The target is UPF0235 protein A2W34_04650, from bacteria.

Target sequence: MGRLRLHVTPGAREEGIAGWRGESLRLKVRERPQKGRANEAVIRLLARRLGIPRASIGIVHGAGSRDKLVEVEGFSDEELRSGLGPAAH

Starting nanobody, numbered sequentially along the chain: QVQLVESGGGLVQAGGSLRLSCAASGSISSILTTGWYRQAPGKQRELVATITKRGRLYYADSVKGRFTISRDNAKNTVYLQMNSLKPEDTAVYYCRHLIYPRGQFADYWGQGTQVTVSS

Backbone model:
Amino acid sequence: MGRLRLHVTPGAREEGIAGWRGESLRLKVRERPQKGRANEAVIRLLARRLGIPRASIGIVHGAGSRDKLVEVEGFSDEELRSGLGPAAH
Amino acid sequence: QVQLVESGGGLVQAGGSLRLSCAASGSISSILTTGWYRQAPGKQRELVATITKRGRLYYADSVKGRFTISRDNAKNTVYLQMNSLKPEDTAVYYCRHLIYPRGQFADYWGQGTQVTVSS
């Protein structure tokens, strides 16, 4: 299980991965934080980037916070850092 | 630059089988994930199967037990074996490599191969 720290901006105009700041990956999602909608968007965004099912990703800490810890099946911490950074152009 | 070429698509009767290949050309340092995706007309592209660098496999529920993803690292080729095909499997199938040179990812897609399953 790889671990990934996130800082999430809910209700953003544009959804996306905004890059690393220290040990946290910054994410923007359009969904508001109510009713777990932002959390579902976070999982969807990560799953789409990595090409894996949503069920492989779990929020293990900070479900109600902008600062979250997630675990991802099938990856190391190093692989997550490499696979989730900004796209190479 | 990496180029991906899918092959093995075609017309097949329901219940039949096809094997798709995704061959990579060019210089590849490390592949984080390889996935097969499909897109039927009027529908969103969907993930079908994934193989990770560590060899972990993922399948969409709609294809579990019928499709198998595999990899031949010596040939830089990833396969999708599709058995017990159904008309609902009709789509353009794409392969995707997520590659991570020097701490950044690069996302490569093939041009797609048509799979048509007739009743």

All structures and effects described here were computed, and none was measured in the laboratory.

## Design 1: Y58S

The binder's Tyr58, in CDR2, lay against the target's Ile52, Pro53 and Ser56 and hydrogen-bonded to the Glu73 backbone. Swapping it for serine was predicted to impair binding. Ser58 reached only Pro53, and the binder's Thr50 lost its hydrogen bond to target Gly51. Serine was probably too small to cover this patch.

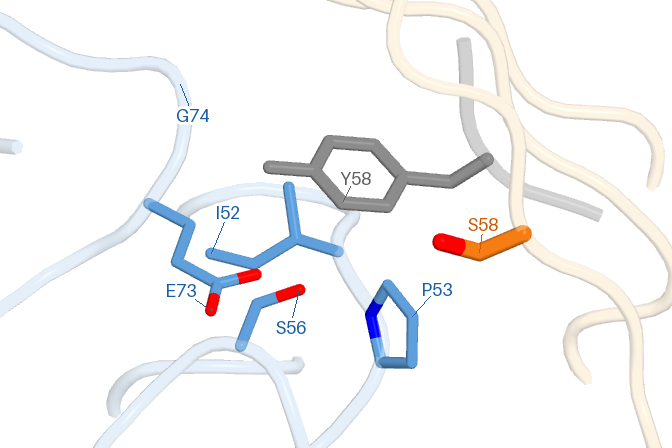
Y58S beside target Ile52, Pro53, Ser56 and Glu73, with the old side chain gray, the new one orange and target residues blue. In every panel, a dashed line is a polar contact in that particular model; some don't hold up in repeat predictions, and the text doesn't count them.

## Design 2: L98V

Leu98, in the binder's CDR3, rested on target Leu50. The swap to valine gave a predicted gain and became the current lead. Val98 only grazed target Arg49 and Leu50, but the binder's framework Leu47 now reached target Pro53, and its Arg96 moved a hydrogen bond from the backbone of target Arg49 to that of Arg48. The shorter side chain may have let the surrounding interface settle better.

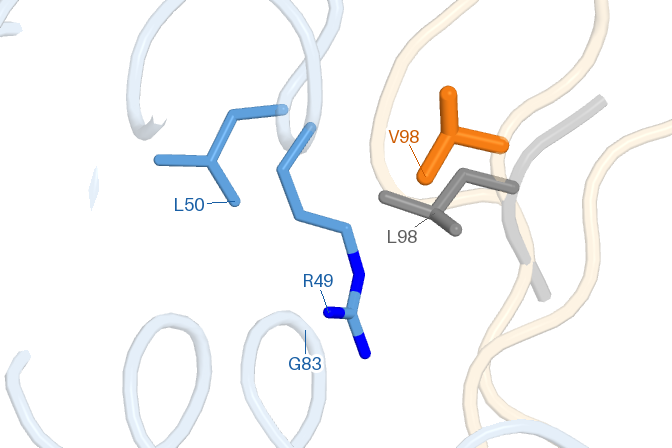
L98V with target Arg49, Leu50 and Gly83.

## Design 3: T33V

In CDR1, the binder's Thr33 hydrogen-bonded to the backbone of target Leu50 and touched Phe75. Valine here scored far below the current lead. It contacted target Ile52 and Phe75, but the bond to Leu50 vanished, as did those from binder Thr50 and Tyr58, despite new ones elsewhere. Valine resembles threonine in shape, so the missing hydroxyl was the likely cause.

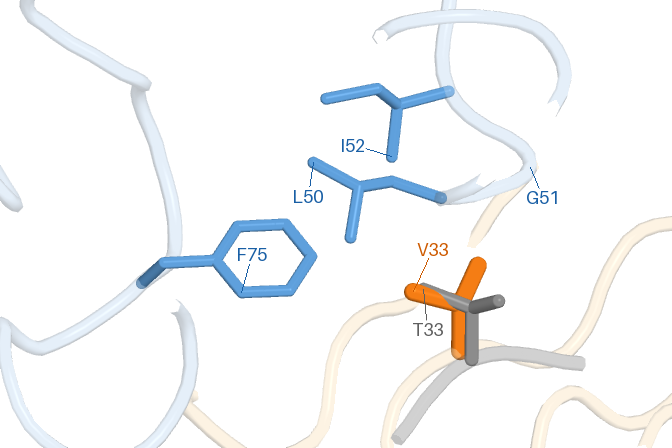
T33V with target Leu50, Gly51, Ile52 and Phe75.

## Design 4: L32I, T52D and Y58I

The binder's Leu32 touched target Phe75 and Glu79, its Thr52 brushed Gly74 and Phe75, and its Tyr58 covered the patch around Pro53. Together, the swaps brought a large predicted loss. No reliable complex emerged. A charge beside Phe75 or the missing aromatic ring could have contributed, but the effects could not be separated.

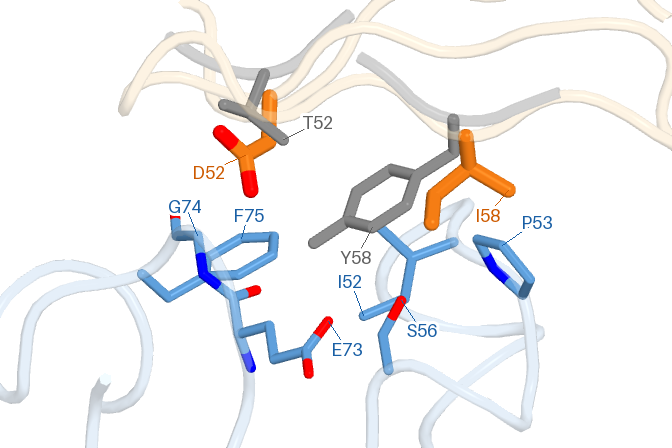
Y58I and T52D overlaid on the earlier pose, with target Ile52, Pro53, Gly74 and Phe75.

## Design 5: T50E

Thr50, in the binder's CDR2, hydrogen-bonded to the backbone of target Gly51. Glutamate was predicted to impair binding severely, and the nanobody could not be placed with confidence. Longer and negatively charged, glutamate probably fitted poorly against the backbone and could not donate a hydrogen bond as threonine can.

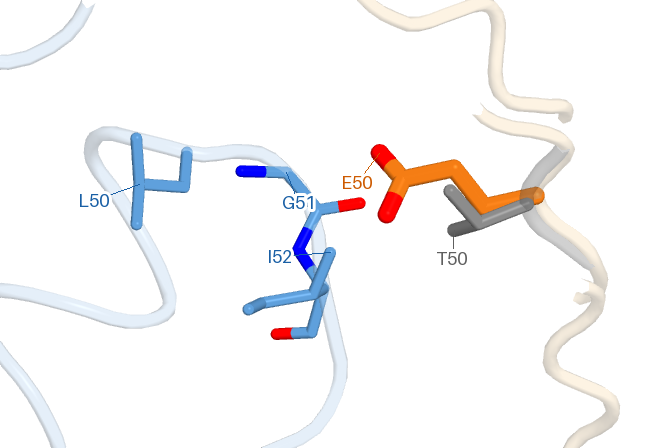
T50E overlaid on the earlier pose, with target Leu50, Gly51 and Ile52.

## Design 6: T33R, R96D and F105K

The binder's Thr33 and Arg96 bonded to the backbone at target Leu50 and Arg48, respectively. Its Phe105, in CDR3, touched target Arg49 and Ala87 and made backbone hydrogen bonds with Pro86 and Ala88. This design scored far below the current lead, with no dependable binding geometry. Replacing the backbone-binding side chains may have removed anchors, though no single swap could be blamed.

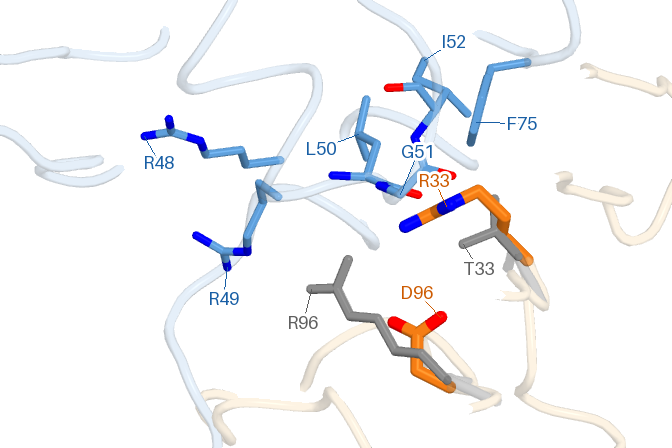
T33R and R96D overlaid on the earlier pose, with target Arg48, Arg49, Leu50 and Phe75.

## Design 7: Y100L

The binder's Tyr100, in CDR3, leaned on target Ser82. Leucine left predicted binding about the same, so tyrosine stayed. Leu100 touched both Ser82 and Gly83 on that helix, suggesting that a nonpolar side chain could serve without a ring or hydroxyl.

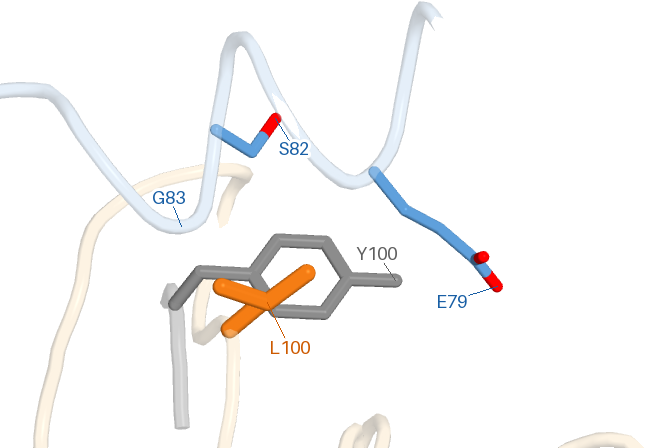
Y100L with target Glu79, Ser82 and Gly83.

## Design 8: R54K

In the current lead, CDR2's Arg54 made only glancing contact with target Gly74, Phe75, Ser76 and Glu79. Lysine scored level with it and was not kept. Lys54 formed a salt bridge with target Glu79, but the cost of drawing charged groups out of water may have offset the attraction.

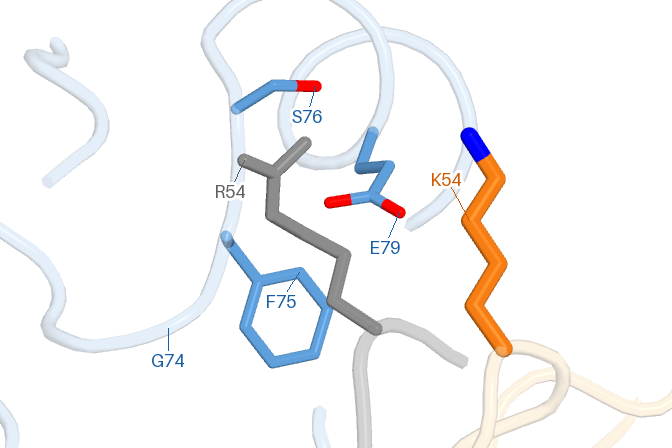
R54K with target Gly74, Phe75, Ser76 and Glu79.

## Design 9: T33F

This swap put an aromatic ring in place of the binder's Thr33, which bonded to target Leu50 and touched Phe75. The predicted loss was large, and the complex became uncertain. Like valine, phenylalanine lacked the hydroxyl, and its bulk probably added crowding.

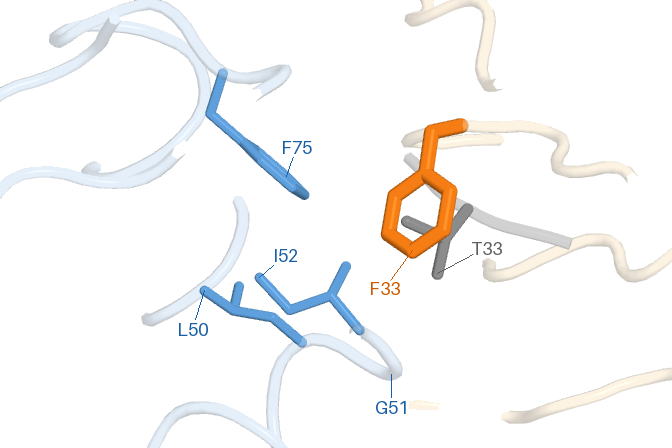
T33F overlaid on the earlier pose, with target Leu50, Gly51, Ile52 and Phe75.

## Design 10: Y58F

The binder's Tyr58 still spanned target Ile52, Pro53 and Ser56 while bonding to the Glu73 backbone. Removing its hydroxyl was predicted to improve binding, and this design became the current lead. Phe58 touched all the same residues without the hydrogen bond. Given the loss with serine, the ring seemed to be what mattered, while the hydroxyl may not have repaid the cost of leaving water.

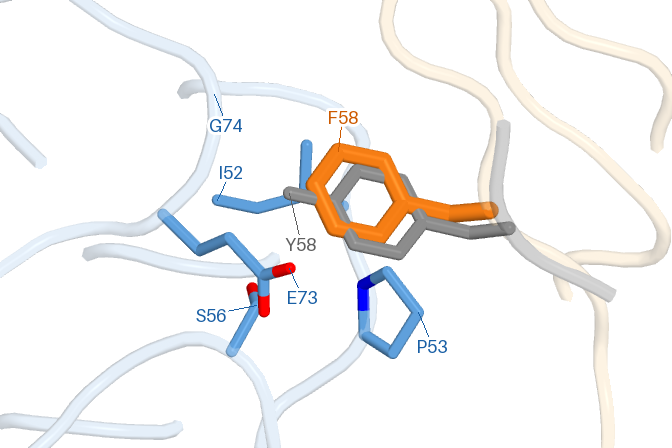
Y58F with target Ile52, Pro53, Ser56 and Glu73.

## Design 11: T52S, R96N and F105W

The binder's Thr52 touched target Phe75, its Arg96 bonded to the Arg48 backbone, and its Phe105 met Arg49 and the stretch from Pro86 to Ala88. The combination fell far below the current lead and yielded no trustworthy arrangement. Asparagine may have been too short to reach Arg48, or tryptophan too bulky, but neither was tested alone.

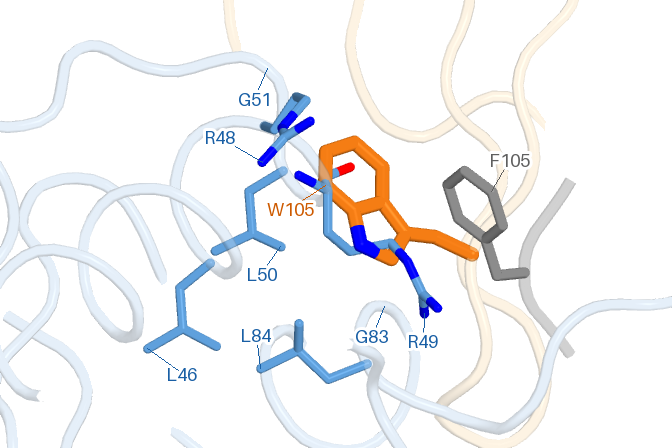
F105W overlaid on the earlier pose, with target Arg48, Arg49, Leu50 and Leu84.

## Design 12: Y59W

Tyr59, in the binder's CDR2, had no stable contact with the target. Tryptophan made no appreciable difference to predicted binding and was not adopted. It found no steady partner either, presumably because this position lay outside the interface.

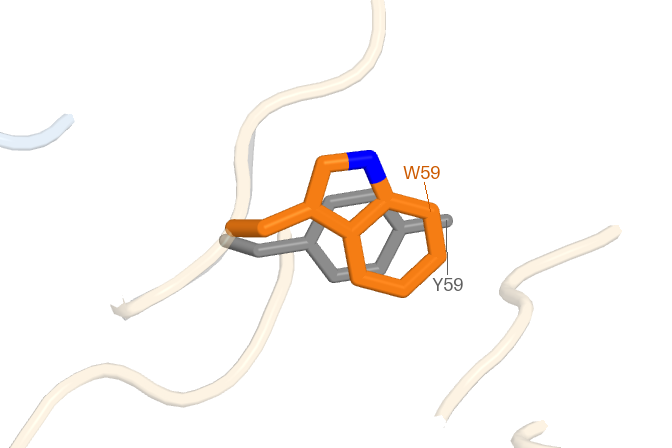
Y59W, with no target residue close enough to be drawn.

## Design 13: R56K, Q104T and F105M

The binder's Arg56, in CDR2, formed a salt bridge with target Glu73 and touched Gly74. In CDR3, Gln104 rested on target Ala88, while Phe105 met Arg49 and Pro86 through Ala88. The design scored above the current lead and replaced it, carrying all three swaps forward.

Lys56 kept only the Gly74 contact, Thr104 skimmed Ala87 and Ala88, and Met105 had no steady partner. Elsewhere, binder Arg54 settled against target Phe75, and binder Tyr100 and Pro101 reached Gly83. Releasing the target's tail may have let CDR3 sit better on the nearby helix, although no swap could be credited individually.

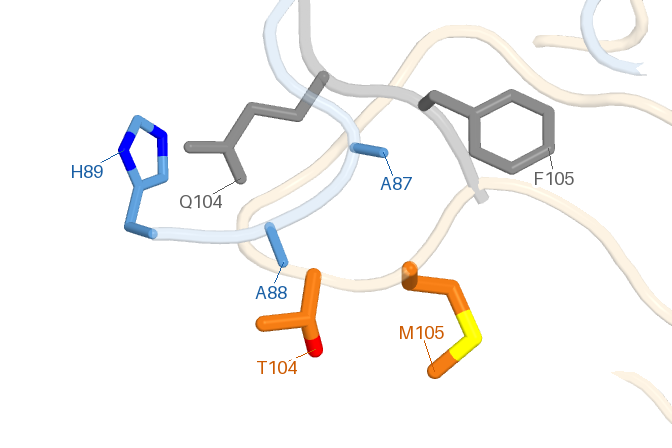
F105M and Q104T, with the old binder overlaid on the new pose beside target Ala87, Ala88 and His89.

## Design 14: L32P, F58D and A106E

The binder's Leu32 touched target Phe75, its Phe58 covered the Pro53 patch, and Ala106, in CDR3, lay just within reach of target Arg49. These swaps were predicted to impair binding greatly, leaving no credible complex. Aspartate on a largely nonpolar patch near Glu73 was one plausible cause, and distortion of CDR1 by proline another.

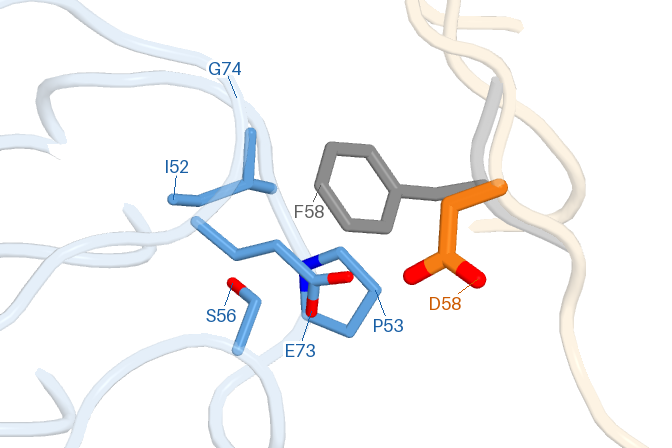
F58D overlaid on the earlier pose, with target Ile52, Pro53, Ser56 and Glu73.

## Design 15: L32W, T50K and T52V

The binder's Leu32 and Thr52 both touched target Phe75, while its Thr50 bonded to the Gly51 backbone. A large predicted loss followed, and the binding mode could not be resolved. Lysine, like glutamate earlier, may have been too long for position 50, though tryptophan could also have crowded Phe75.

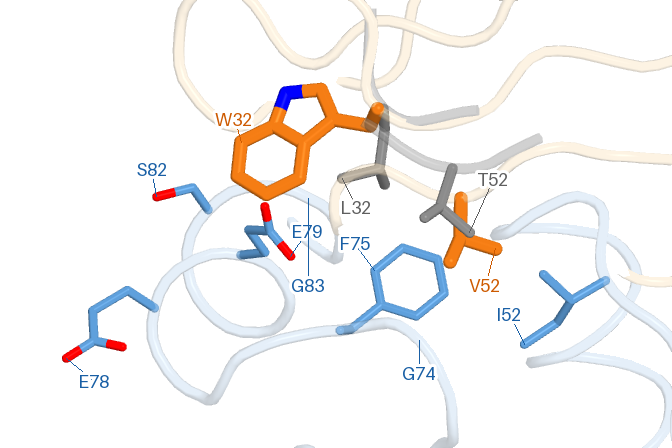
L32W and T52V overlaid on the earlier pose, with target Ile52, Gly74, Phe75 and Glu79.

## Design 16: V98L

The binder's Val98 now rested on target Leu50. Restoring the original leucine scored below the current lead, so valine stayed. Leu98 also touched Leu50, but binder Arg96 again bonded to the Arg49 backbone, binder Leu47 lost target Pro53, and binder Pro101 lost Gly83 and Gly85. This largely mirrored Design 2, suggesting that the longer side chain held neighboring residues away from the target.

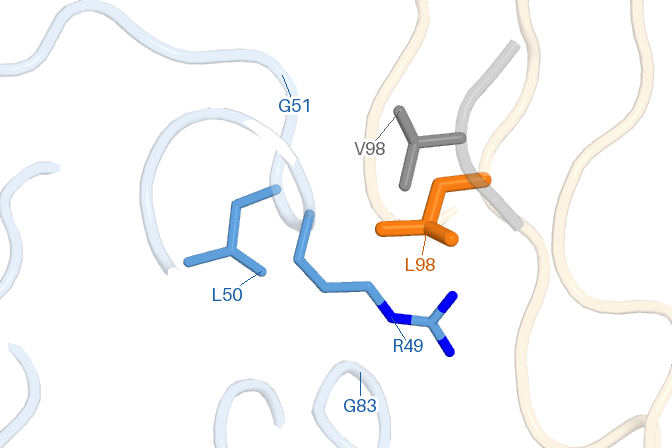
V98L with target Arg49, Leu50, Gly51 and Gly83.

## The final design

Design 13 was the best overall, combining R56K, Y58F, L98V, Q104T and F105M. It scored far above the starting nanobody, and its interface was predicted with confidence.

Final sequence: QVQLVESGGGLVQAGGSLRLSCAASGSISSILTTGWYRQAPGKQRELVATITKRGKLFYADSVKGRFTISRDNAKNTVYLQMNSLKPEDTAVYYCRHVIYPRGTMADYWGQGTQVTVSS

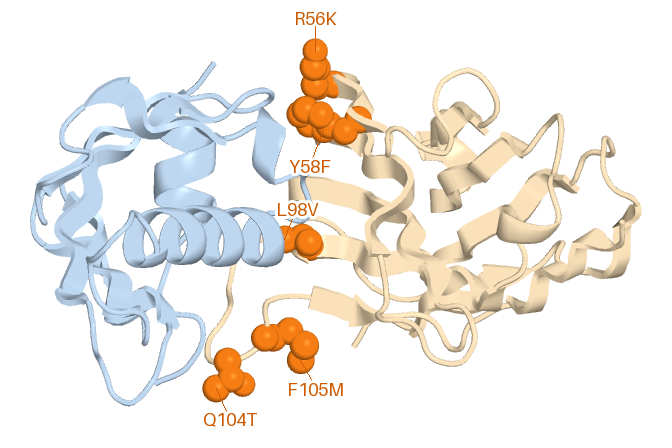
The whole final complex, with the target pale blue, the binder pale orange and side chains that differ from the start as orange spheres.

## What the target wants

The predictions favored hydrogen bonds to the target's backbone, surrounded by well-fitted nonpolar contacts. The binder's Thr33 and Thr50 supplied small hydroxyl-bearing side chains for target Leu50 and Gly51, and every design that replaced either suffered a large predicted loss. Binder Arg96 bonded to target Arg48, although it was only ever changed alongside other residues.

Around these anchors, the predictions favored phenylalanine at binder position 58 over target Ile52 and Pro53, and compact valine at 98 against target Leu50. Binder Leu32 and Thr52 flanked target Phe75, while position 100 accepted tyrosine or leucine against target Ser82. A salt bridge to target Glu79 brought no predicted gain, and the best design did without the bridge to Glu73 or a firm hold on the target's tail.

The predictions argued against losing the hydroxyl at binder position 33, placing a long charged side chain at 50, giving up the ring at 58, or lengthening the side chain at 98.